User: The target is a bacterial Fido domain-containing protein.
Target sequence: MINRKEEQNFDKLSEVINEYNRLHIAQQLDYDKFYLYSIITHSTAIEGSTVTEIENQLLFDEGISANKPIHEQLMNLDLKASYERSFEFAKQHTQMTPEILCELSSLVMKNTGTVYNTIGGTFSSAKGELRLLNVSAGRGGKSYMAWQKLPQKLEEFCAWLNAERKSIAEKDIEAQYVFSFLTHYKLVHIHPWADGNGRMSRLLMNFIQYEAGIVPAIIKKENRAEYIQSLASSQEKDDAADFLQFMFSHHIRNLSERIEEYKTSLEMSGS
Starting minibinder sequence: MIDRVPVPFGDGEEVTVYVDKVDDIVTARPEDEKYKDKVIIEVTPIMPGYSRVIVRNKKGEYLAIIEVY

Predicted structure:
């Protein structure tokens, strides 16, 4: 059942999307510079990167390094490569598998991963291998599932993901976003890797949005605390509602800001 | 505030604990009290930010990762 907050989000989202599309904002910029560079910059900033969007643009387009730690710049380059690979899969409507998710993770962790020697065996996050040790969440969070369950749970997740993707074009826009947000929620809860789970979960959410042709949701660093709290609250309740509420509210606010920025730029250019 | 995180682990052997990636976000140490089947890791926040606390046994094998956001 749709609650009152969900009804308000759906109505507001439709209004904002209609205005965004009416203004033809996206047609004036290429996808990479308008969406992807911002996606990469914010996603790595959530994980501690200090590289700015302008610095990333210079890095990606010109190969000009910033005066920032090299591992942060490599993190951004690696994430971009994984996004581009995921978009190839989206264009081909490729059936997602645990092996493909691990390939994408290997790209995310290419230059910042390491080898772990554990009681359960040896694995490399740089190669996108599933963790062979358990991961806990600090600050009163719950431990993620035992690593022995990961192969089965990841197969089940991919089966769900592919089944939902078959009908994505027939969903209304709210359901398309719900599906993409649940994709993030489910993957981050499985927590398949020793590192990179947040970036991978945001990547897979954006992959669904790209395949559906809808505006990507970008979680800004400035809202990191709310984002983390919404995930923690939803996981504690075993109910995605708090996370979904955050994601819809955040996406609506970001789109509204883009509309206002665009209108302001028209005024300054002599309108 | 101090967070107390149980790490399930064999027979109460001593562990080493260190912060990976960004050192000044948190500090962490094992509690002195010994338990039969776990060790409690005290995690003390210093600053907002992402960090990882690594728990290893005496042989240097990884036992657990505690993510701190």
């Amino acid at each position: 059942m749709i609650n009152r907050k969900e009804e308000q989000n759906f109505d507001k989202l439709s209004e904002v999307i209609n205005e965004y599309n009416r203004l033809h904002i996206a047609q004036q910029l290429d996808y990479d510079k308008f969406y992807l560079y911002s996606i990469i910059t914010h996603s790595t900033a959530i994980e501690g990167s200090t590289v700015t969007e302008i610095e990333n643009q210079l890095l990606f387009d010109e190969g000009i390094s910033a005066n920032k730690p090299i591992h942060e710049q490599l993190m951004n380059l690696d994430l971009k490569a994984s996004y581009e690979r995921s978009f190839e899969f989206a264009k081909q409507h490729t059936q997602m598998t645990p092996e493909i998710l691990c390939e994408l993770s290997s790209l995310v962790m290419k230059n910042t991963g390491t080898v772990y020697n554990t009681i359960g065996g040896t694995f490399s996050s740089a190669k996108g291998e599933l963790r062979l040790l358990n991961v806990s969440a600090g600050r009163g969070g719950k431990s993620y599932m035992a690593w022995q369950k990961l192969p089965q749970k990841l197969e089940e997740f991919c089966a769900w993901l592919n089944a939902e993707r078959k009908s994505i074009a027939e969903k209304d826009i709210e359901a398309q976003y719900v599906f993409s947000f649940l994709t993030h929620y489910k993957l981050v809860h499985i927590h398949p890797w020793a590192d990179g789970n947040g970036r991978m979960s945001r990547l897979l959410m954006n992959f669904i949005q790209y395949e559906a042709g809808i505006v990507p949701a970008i979680i800004k660093k400035e809202n990191r605390a709310e984002y983390i709290q919404s995930l923690a609250s939803s996981q504690e309740k075993d109910d995605a509602a708090d996370f979904l509420q955050f994601m819809f509210s955040h996406h609506i606010r970001n789109l509204s800001e883009r509309i206002e920025e665009y209108k302001t730029s028209l005024e300054m250019s002599g309108s | 505030m101090i967070d107390r995180v149980p790490v399930p682990f064999g027979d109460g052997e001593e562990v080493t604990v260190y912060v990976d990636k960004v050192d000044d976000i948190v500090t962490a140490r094992p509690e002195d009290e010994k338990y039969k089947d776990k060790v409690i890791i005290e995690v003390t926040p210093i600053m907002p930010g992402y960090s990882r606390v690594i728990v290893r046994n005496k042989k240097g094998e990884y036992l657990a990762i505690i993510e701190v956001y």

Advisor: All structures and binding changes here are computational predictions, not experimental observations.

User: What does Glu67→Trp do to the binder?

Advisor: Predicted binding is much weaker, so the starting design remains the baseline. Glu67, in the binder's sixth strand, lies against target Val135 and hydrogen-bonds to His191, while its backbone pairs with Ser136 and Gly138. The mutant cannot be placed reliably on the target, possibly because a bulky indole fits this polar spot poorly.

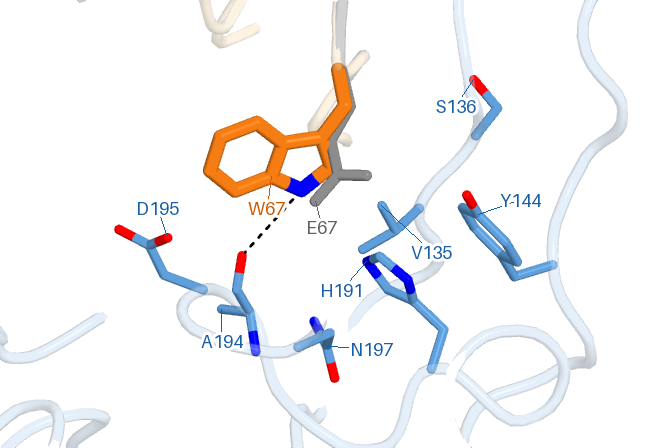
Glu67→Trp near target Val135, Ser136 and His191, with the old side chain gray, the new one orange and target residues blue. Each close-up shows one of several predicted models, with close polar atoms joined by dashes; the discussion ignores those that don't recur across predictions.

User: What about Lys21→Thr, in the second strand?

Advisor: Predicted binding is unchanged, and the baseline stays. Lys21 forms a salt bridge with target Asp195 but also sits near the positive Arg199, whereas threonine makes no lasting contact. Losing an attraction and a repulsion together may roughly cancel.

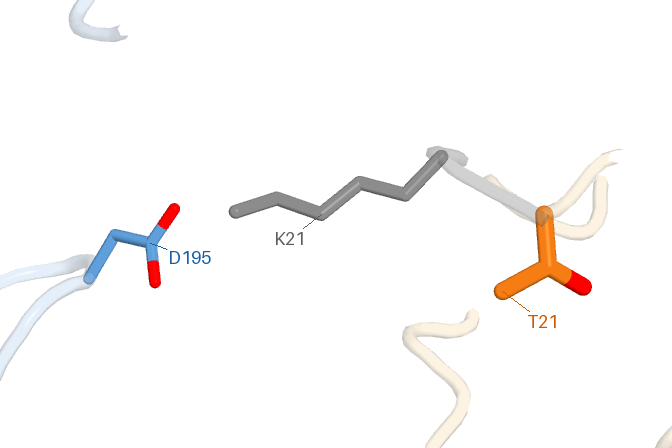
Lys21→Thr beside target Asp195.

User: How does Ile65→Tyr fare?

Advisor: Predicted binding is reduced, so Ile65 is kept. This sixth-strand residue nestles against target Tyr116, Leu133 and Ala194. Tyrosine preserves the backbone pairing with Asn134 and Ser136, trades Tyr116 for Val135, and hydrogen-bonds to the Ala194 backbone. Elsewhere, binder Tyr62 gains a backbone bond to target Ile119, and the Lys21 salt bridge disappears. The largely hydrophobic patch seems to suit a compact aliphatic group better.

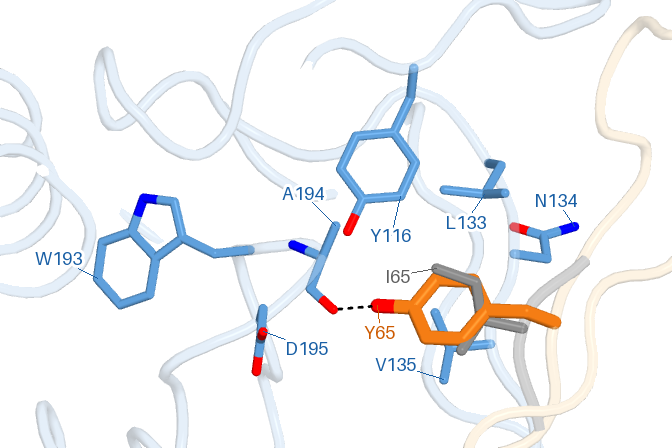
Ile65→Tyr among target Tyr116, Leu133, Val135 and Ala194.

User: And its neighbor, Ala64→Met?

Advisor: By the model, this mutant is far less likely to bind, and it is dropped. Ala64 only grazes target Leu133 and Asn134. With methionine there is no trustworthy bound arrangement to inspect, so the contacts leave the cause open.

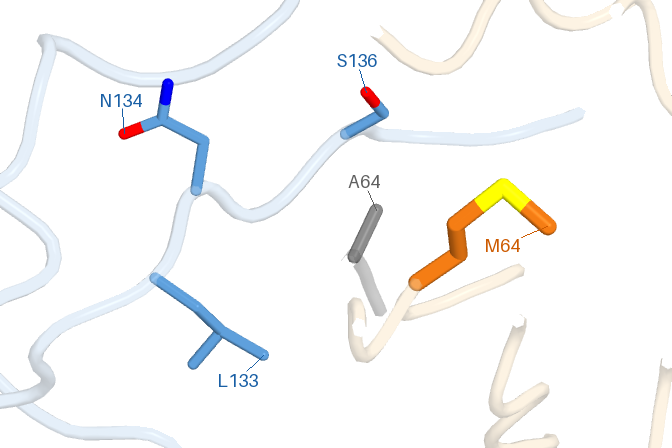
Ala64→Met laid onto the earlier design's pose, near target Leu133, Asn134 and Ser136.

User: What happens with Lys21→Ala?

Advisor: Predicted binding is about the same, so the baseline holds. Like threonine, alanine gives up the salt bridge to target Asp195 and makes no persistent contact. Together, these mutants suggest that the lysine contributes little overall.

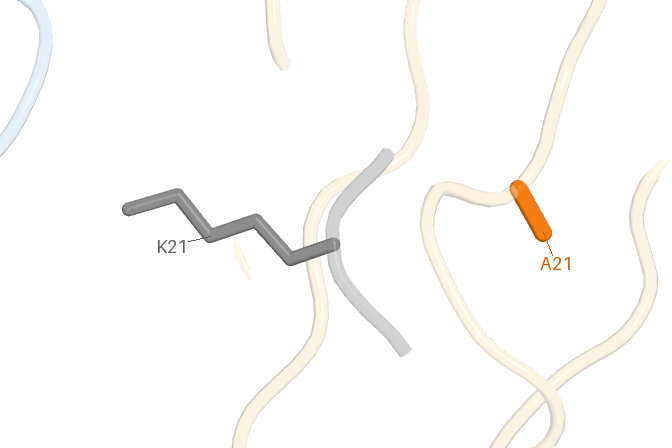
Lys21→Ala with the old binder laid onto the new pose and no target residue close enough to draw.

User: What does Asp3→Phe do in the first strand?

Advisor: Predicted binding is stronger, and this mutant becomes the baseline. Asp3 touches target Arg139 and hydrogen-bonds to the backbone of Arg139 and Gly140. Phenylalanine instead rests against Gly138 and Arg139, while binder Val5 and Pro45 gain contacts with Gly138 and Arg139, respectively. An uncharged side chain may settle against this glycine-rich loop more easily than a carboxylate, which is costly to pull out of water.

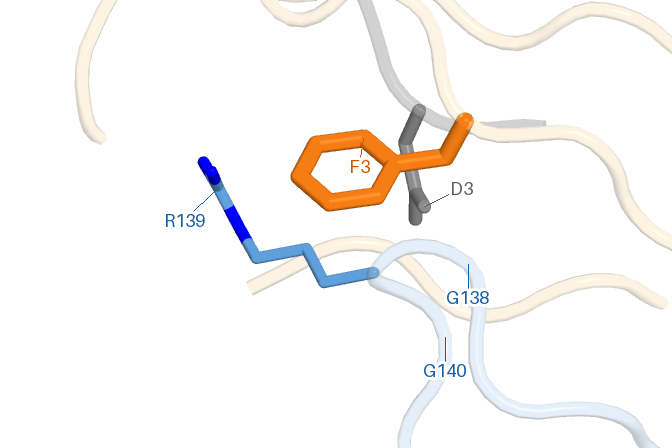
Asp3→Phe beside target Gly138, Arg139 and Gly140.

User: And Val43→Asn?

Advisor: Predicted binding is improved, so Asn43 joins Phe3 in the baseline. Val43, in the fourth strand, only brushes target Gly138, and asparagine has no consistent contact. Nearby, binder Met1 reaches target Arg139, Phe3 shifts from Arg139 toward Gly140 and Gly141, and Val5 leaves Gly138. The Lys21 salt bridge also goes. The benefit may be indirect, through repositioning of the first strand, but the contacts do not establish that.

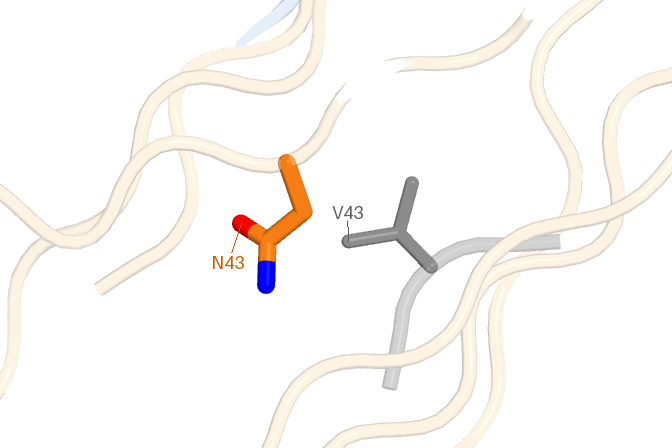
Val43→Asn with the old binder laid onto the new pose and no target residue within drawing range.

User: What comes of Gly12→Asp?

Advisor: Predicted binding is unchanged, and Gly12 stays. Neither residue engages the target steadily from this binder loop, so the added charge probably just faces water.

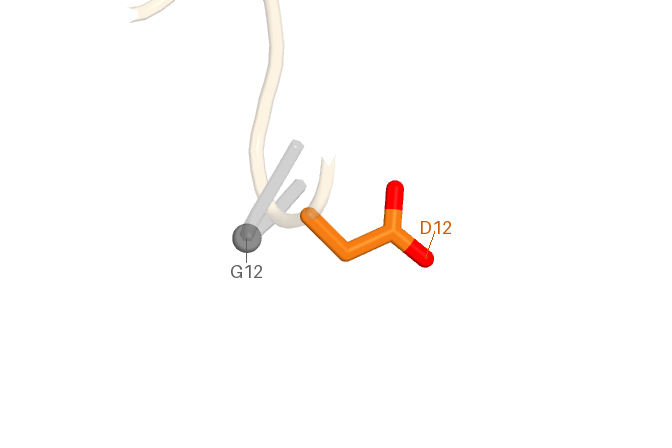
Gly12→Asp, with no target residue near enough to show.

User: How about Phe3→Thr?

Advisor: The mutant is about as likely to bind, by the model, and the baseline keeps Phe3. Threonine replaces the ring's contacts with target Gly140 and Gly141 with a hydrogen bond to the Gly138 backbone. An aromatic group therefore seems unnecessary here. What both residues share, unlike the original aspartate, is a lack of charge.

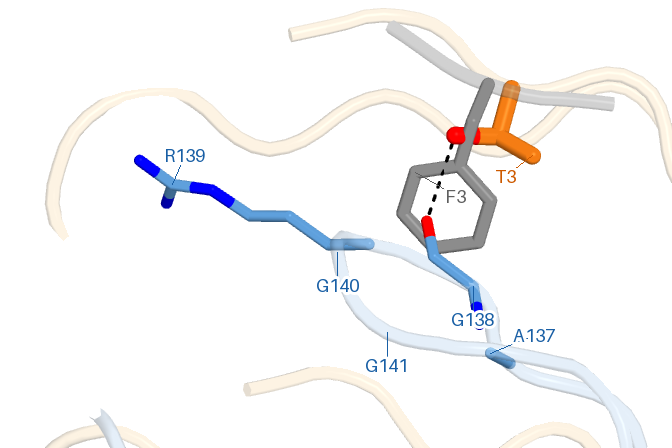
Phe3→Thr along the target segment from Ala137 to Gly141.

User: What is the effect of Ile66→Tyr?

Advisor: Predicted binding is much weaker, and the change is discarded. Ile66, in the sixth strand, lightly touches target Ser136. Tyrosine presses against Ser136, Ala137 and Gly141 and hydrogen-bonds to the Gly138 backbone. However, binder Phe3 loses Gly141, Val5 loses Ser136, and Glu67 loses its hydrogen bond to His191. The larger side chain appears to make its contacts at its neighbors' expense.

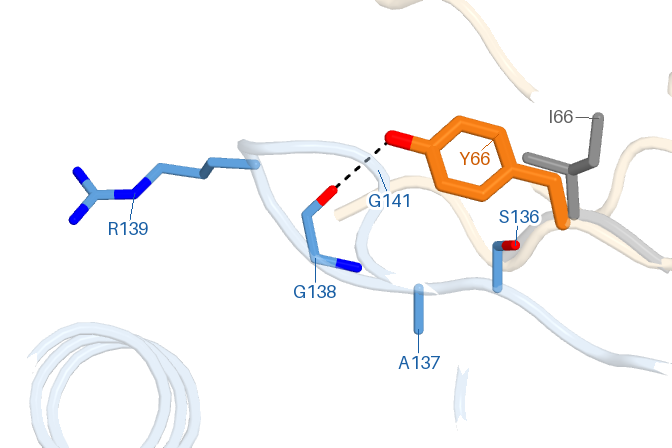
Ile66→Tyr beside target Ser136, Ala137, Gly138 and Gly141.

User: And Arg52→Tyr, in the fifth strand?

Advisor: Predicted binding is reduced, so Arg52 remains. Arginine hydrogen-bonds to target Tyr116 and the Ala194 backbone, while tyrosine bonds to Asp195 instead. Binder Met47 also shifts from target Gly48 to Glu47. A rigid, neutral ring probably suits the surroundings of the acidic Asp195 less well than a flexible, positive side chain.

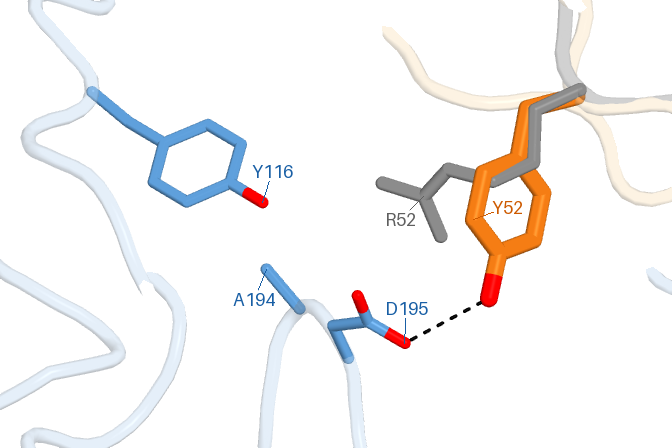
Arg52→Tyr near target Tyr116, Ala194 and Asp195.

User: What does Ile66→Lys give?

Advisor: By the model, it is far less likely to bind, and Ile66 stays. Lysine goes beyond isoleucine's light touch on target Ser136, lying against Ser136 and Ala137 and hydrogen-bonding to the Gly138 backbone. Binder Phe3 moves from Gly140 and Gly141 to Arg139, and Val5 again loses Ser136. Tyrosine and lysine differ chemically, yet both reach into the target loop, suggesting that their length disturbs the first strand's fit.

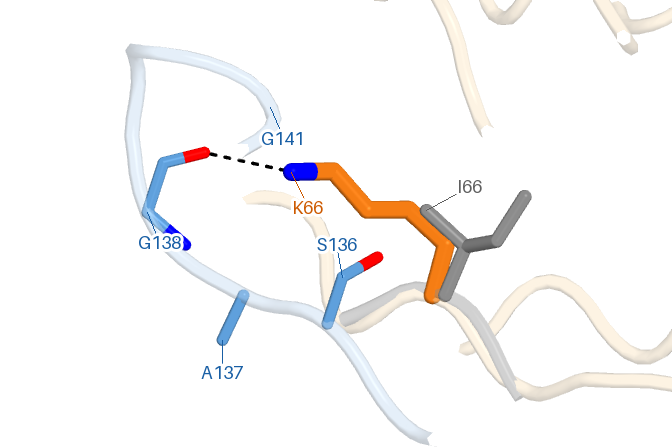
Ile66→Lys beside target Ser136, Ala137, Gly138 and Gly141.

User: How does Phe9→Tyr compare?

Advisor: Predicted binding is essentially the same, leaving the baseline as it is. Both rings only skim target Ile119 from the first strand, and the extra hydroxyl finds no partner on the target.

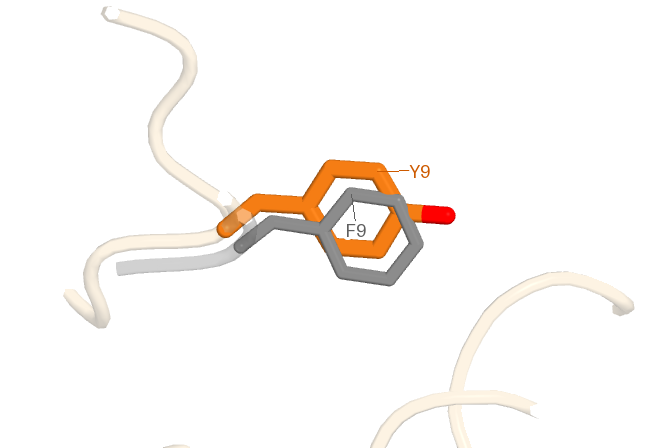
Phe9→Tyr, with no target residue close enough to draw.

User: What about Arg52→Lys?

Advisor: Predicted binding is unchanged, and arginine is retained. Lysine exchanges the hydrogen bonds to target Tyr116 and Ala194 for a salt bridge with Asp195. Since lysine substitutes and tyrosine does not, a long, positive side chain seems to matter more than the exact partners.

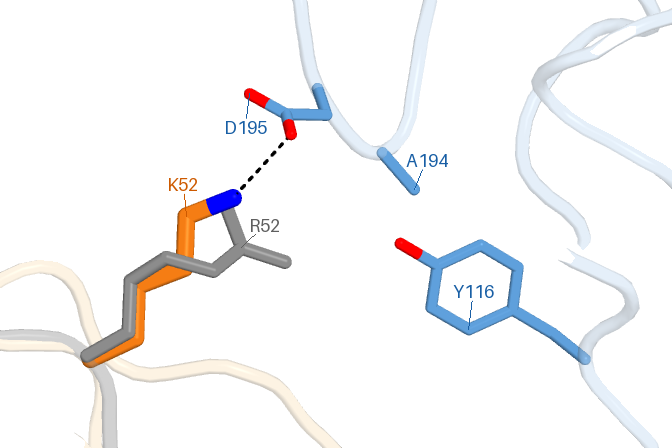
Arg52→Lys near target Tyr116, Ala194 and Asp195.

User: And Ile46→Val, in the fourth strand?

Advisor: Predicted binding holds steady, so the baseline does too. Either residue makes only glancing contact with target Glu47, so trimming a carbon probably costs little. Binder Met47 gains a contact with Glu47, without evident benefit.

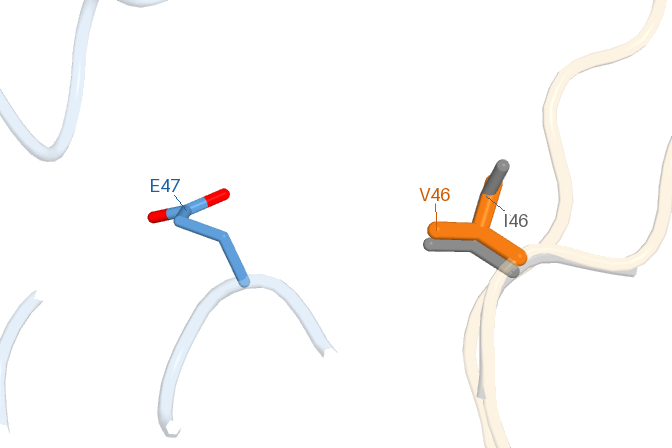
Ile46→Val next to target Glu47.

User: What happens with Ala64→His?

Advisor: Predicted binding is stronger, and His64 enters the baseline alongside Phe3 and Asn43. Where alanine merely grazes target Leu133 and Asn134, histidine lies against Asn134 and hydrogen-bonds to Ser136. Its polar ring plausibly complements these polar residues in a way methionine cannot, although methionine was tried on an earlier baseline. Size alone does not explain the two outcomes.

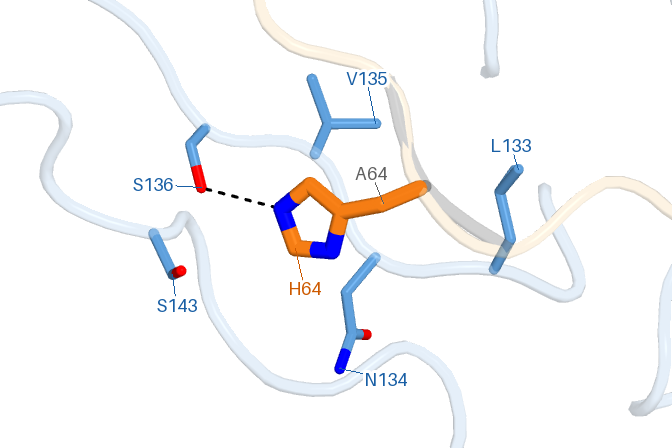
Ala64→His near target Leu133, Asn134 and Ser136.

User: What does Gly60→His do?

Advisor: Predicted binding is greatly reduced, so Gly60 is kept. This sixth-strand glycine just touches target Asn117, and the mutant has no dependable docked position. The site may need glycine's small size or backbone freedom, but there are no new contacts to confirm either idea.

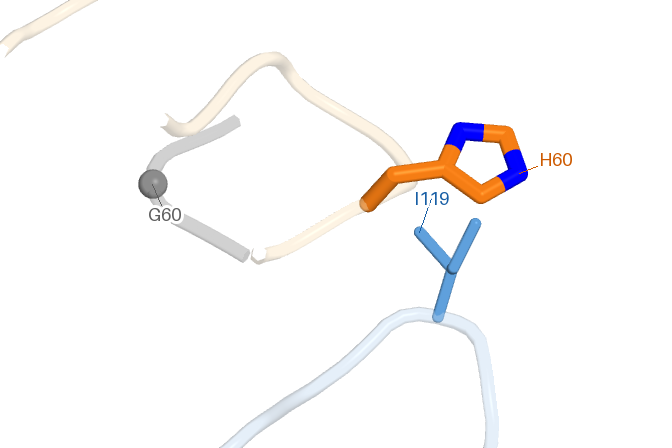
Gly60→His laid onto the earlier design's pose, near target Ile119.

User: And Asp11→Glu?

Advisor: Predicted binding is unchanged, and Asp11 stays. Neither acid makes a lasting target contact from this binder loop. Elsewhere, binder Tyr50 gains contact with target Arg224, while Tyr62 loses Leu133 and its backbone bond to Ile119, with no apparent net effect.

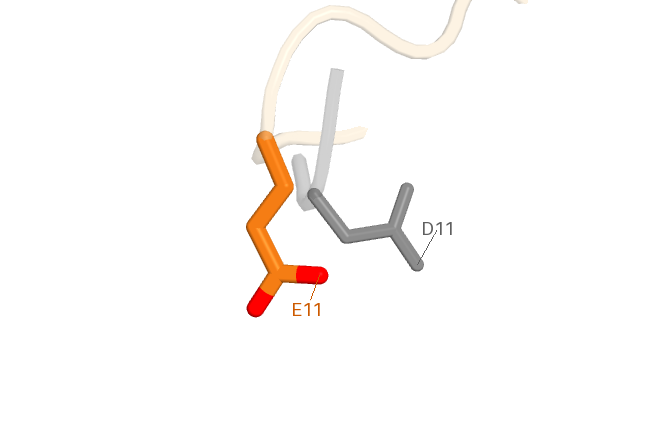
Asp11→Glu, with no target residue near enough to show.

User: Which design is best overall, and what does this target want from a binder?

Advisor: The best carries Asp3→Phe/Val43→Asn/Ala64→His. Its predicted binding is much stronger than the starting design's, and its interface is modelled with confidence.
Final sequence: MIFRVPVPFGDGEEVTVYVDKVDDIVTARPEDEKYKDKVIIENTPIMPGYSRVIVRNKKGEYLHIIEVY

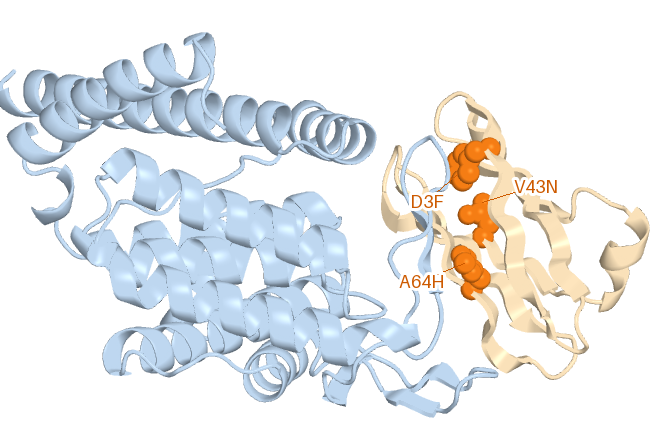
The whole final complex, with the target pale blue, the binder pale orange and side chains that differ from the start as orange spheres.

The predictions favor an interface built on the binder's sixth strand, whose backbone pairs with target Asn117 and Ile119 through Tyr62, Asn134 and Ser136 through Ile65, and Ser136 and Gly138 through Glu67. Along it, they favor a compact hydrophobic residue at 65 against target Leu133, Val135 and Ala194, histidine at 64 to bond with Ser136, and glutamate at 67 to bond with His191. Binder Glu61 and Leu63 also cover target Ile119, Met47 meets Gly48 and Arg224, and Tyr69 meets Ile228, though these binder positions were not varied.

Around that strand, the predictions favor arginine or lysine at binder position 52 near target Asp195, an uncharged residue such as phenylalanine or threonine at 3 beside the glycine-rich loop, and asparagine at 43, apparently for an indirect effect. Binder positions 9, 11, 12, 21 and 46 tolerate the changes tried.

They disfavor tryptophan at 67, tyrosine at 52 or 65, methionine at 64, histidine in place of Gly60, and long side chains at 66, where new contacts come with losses at neighboring residues.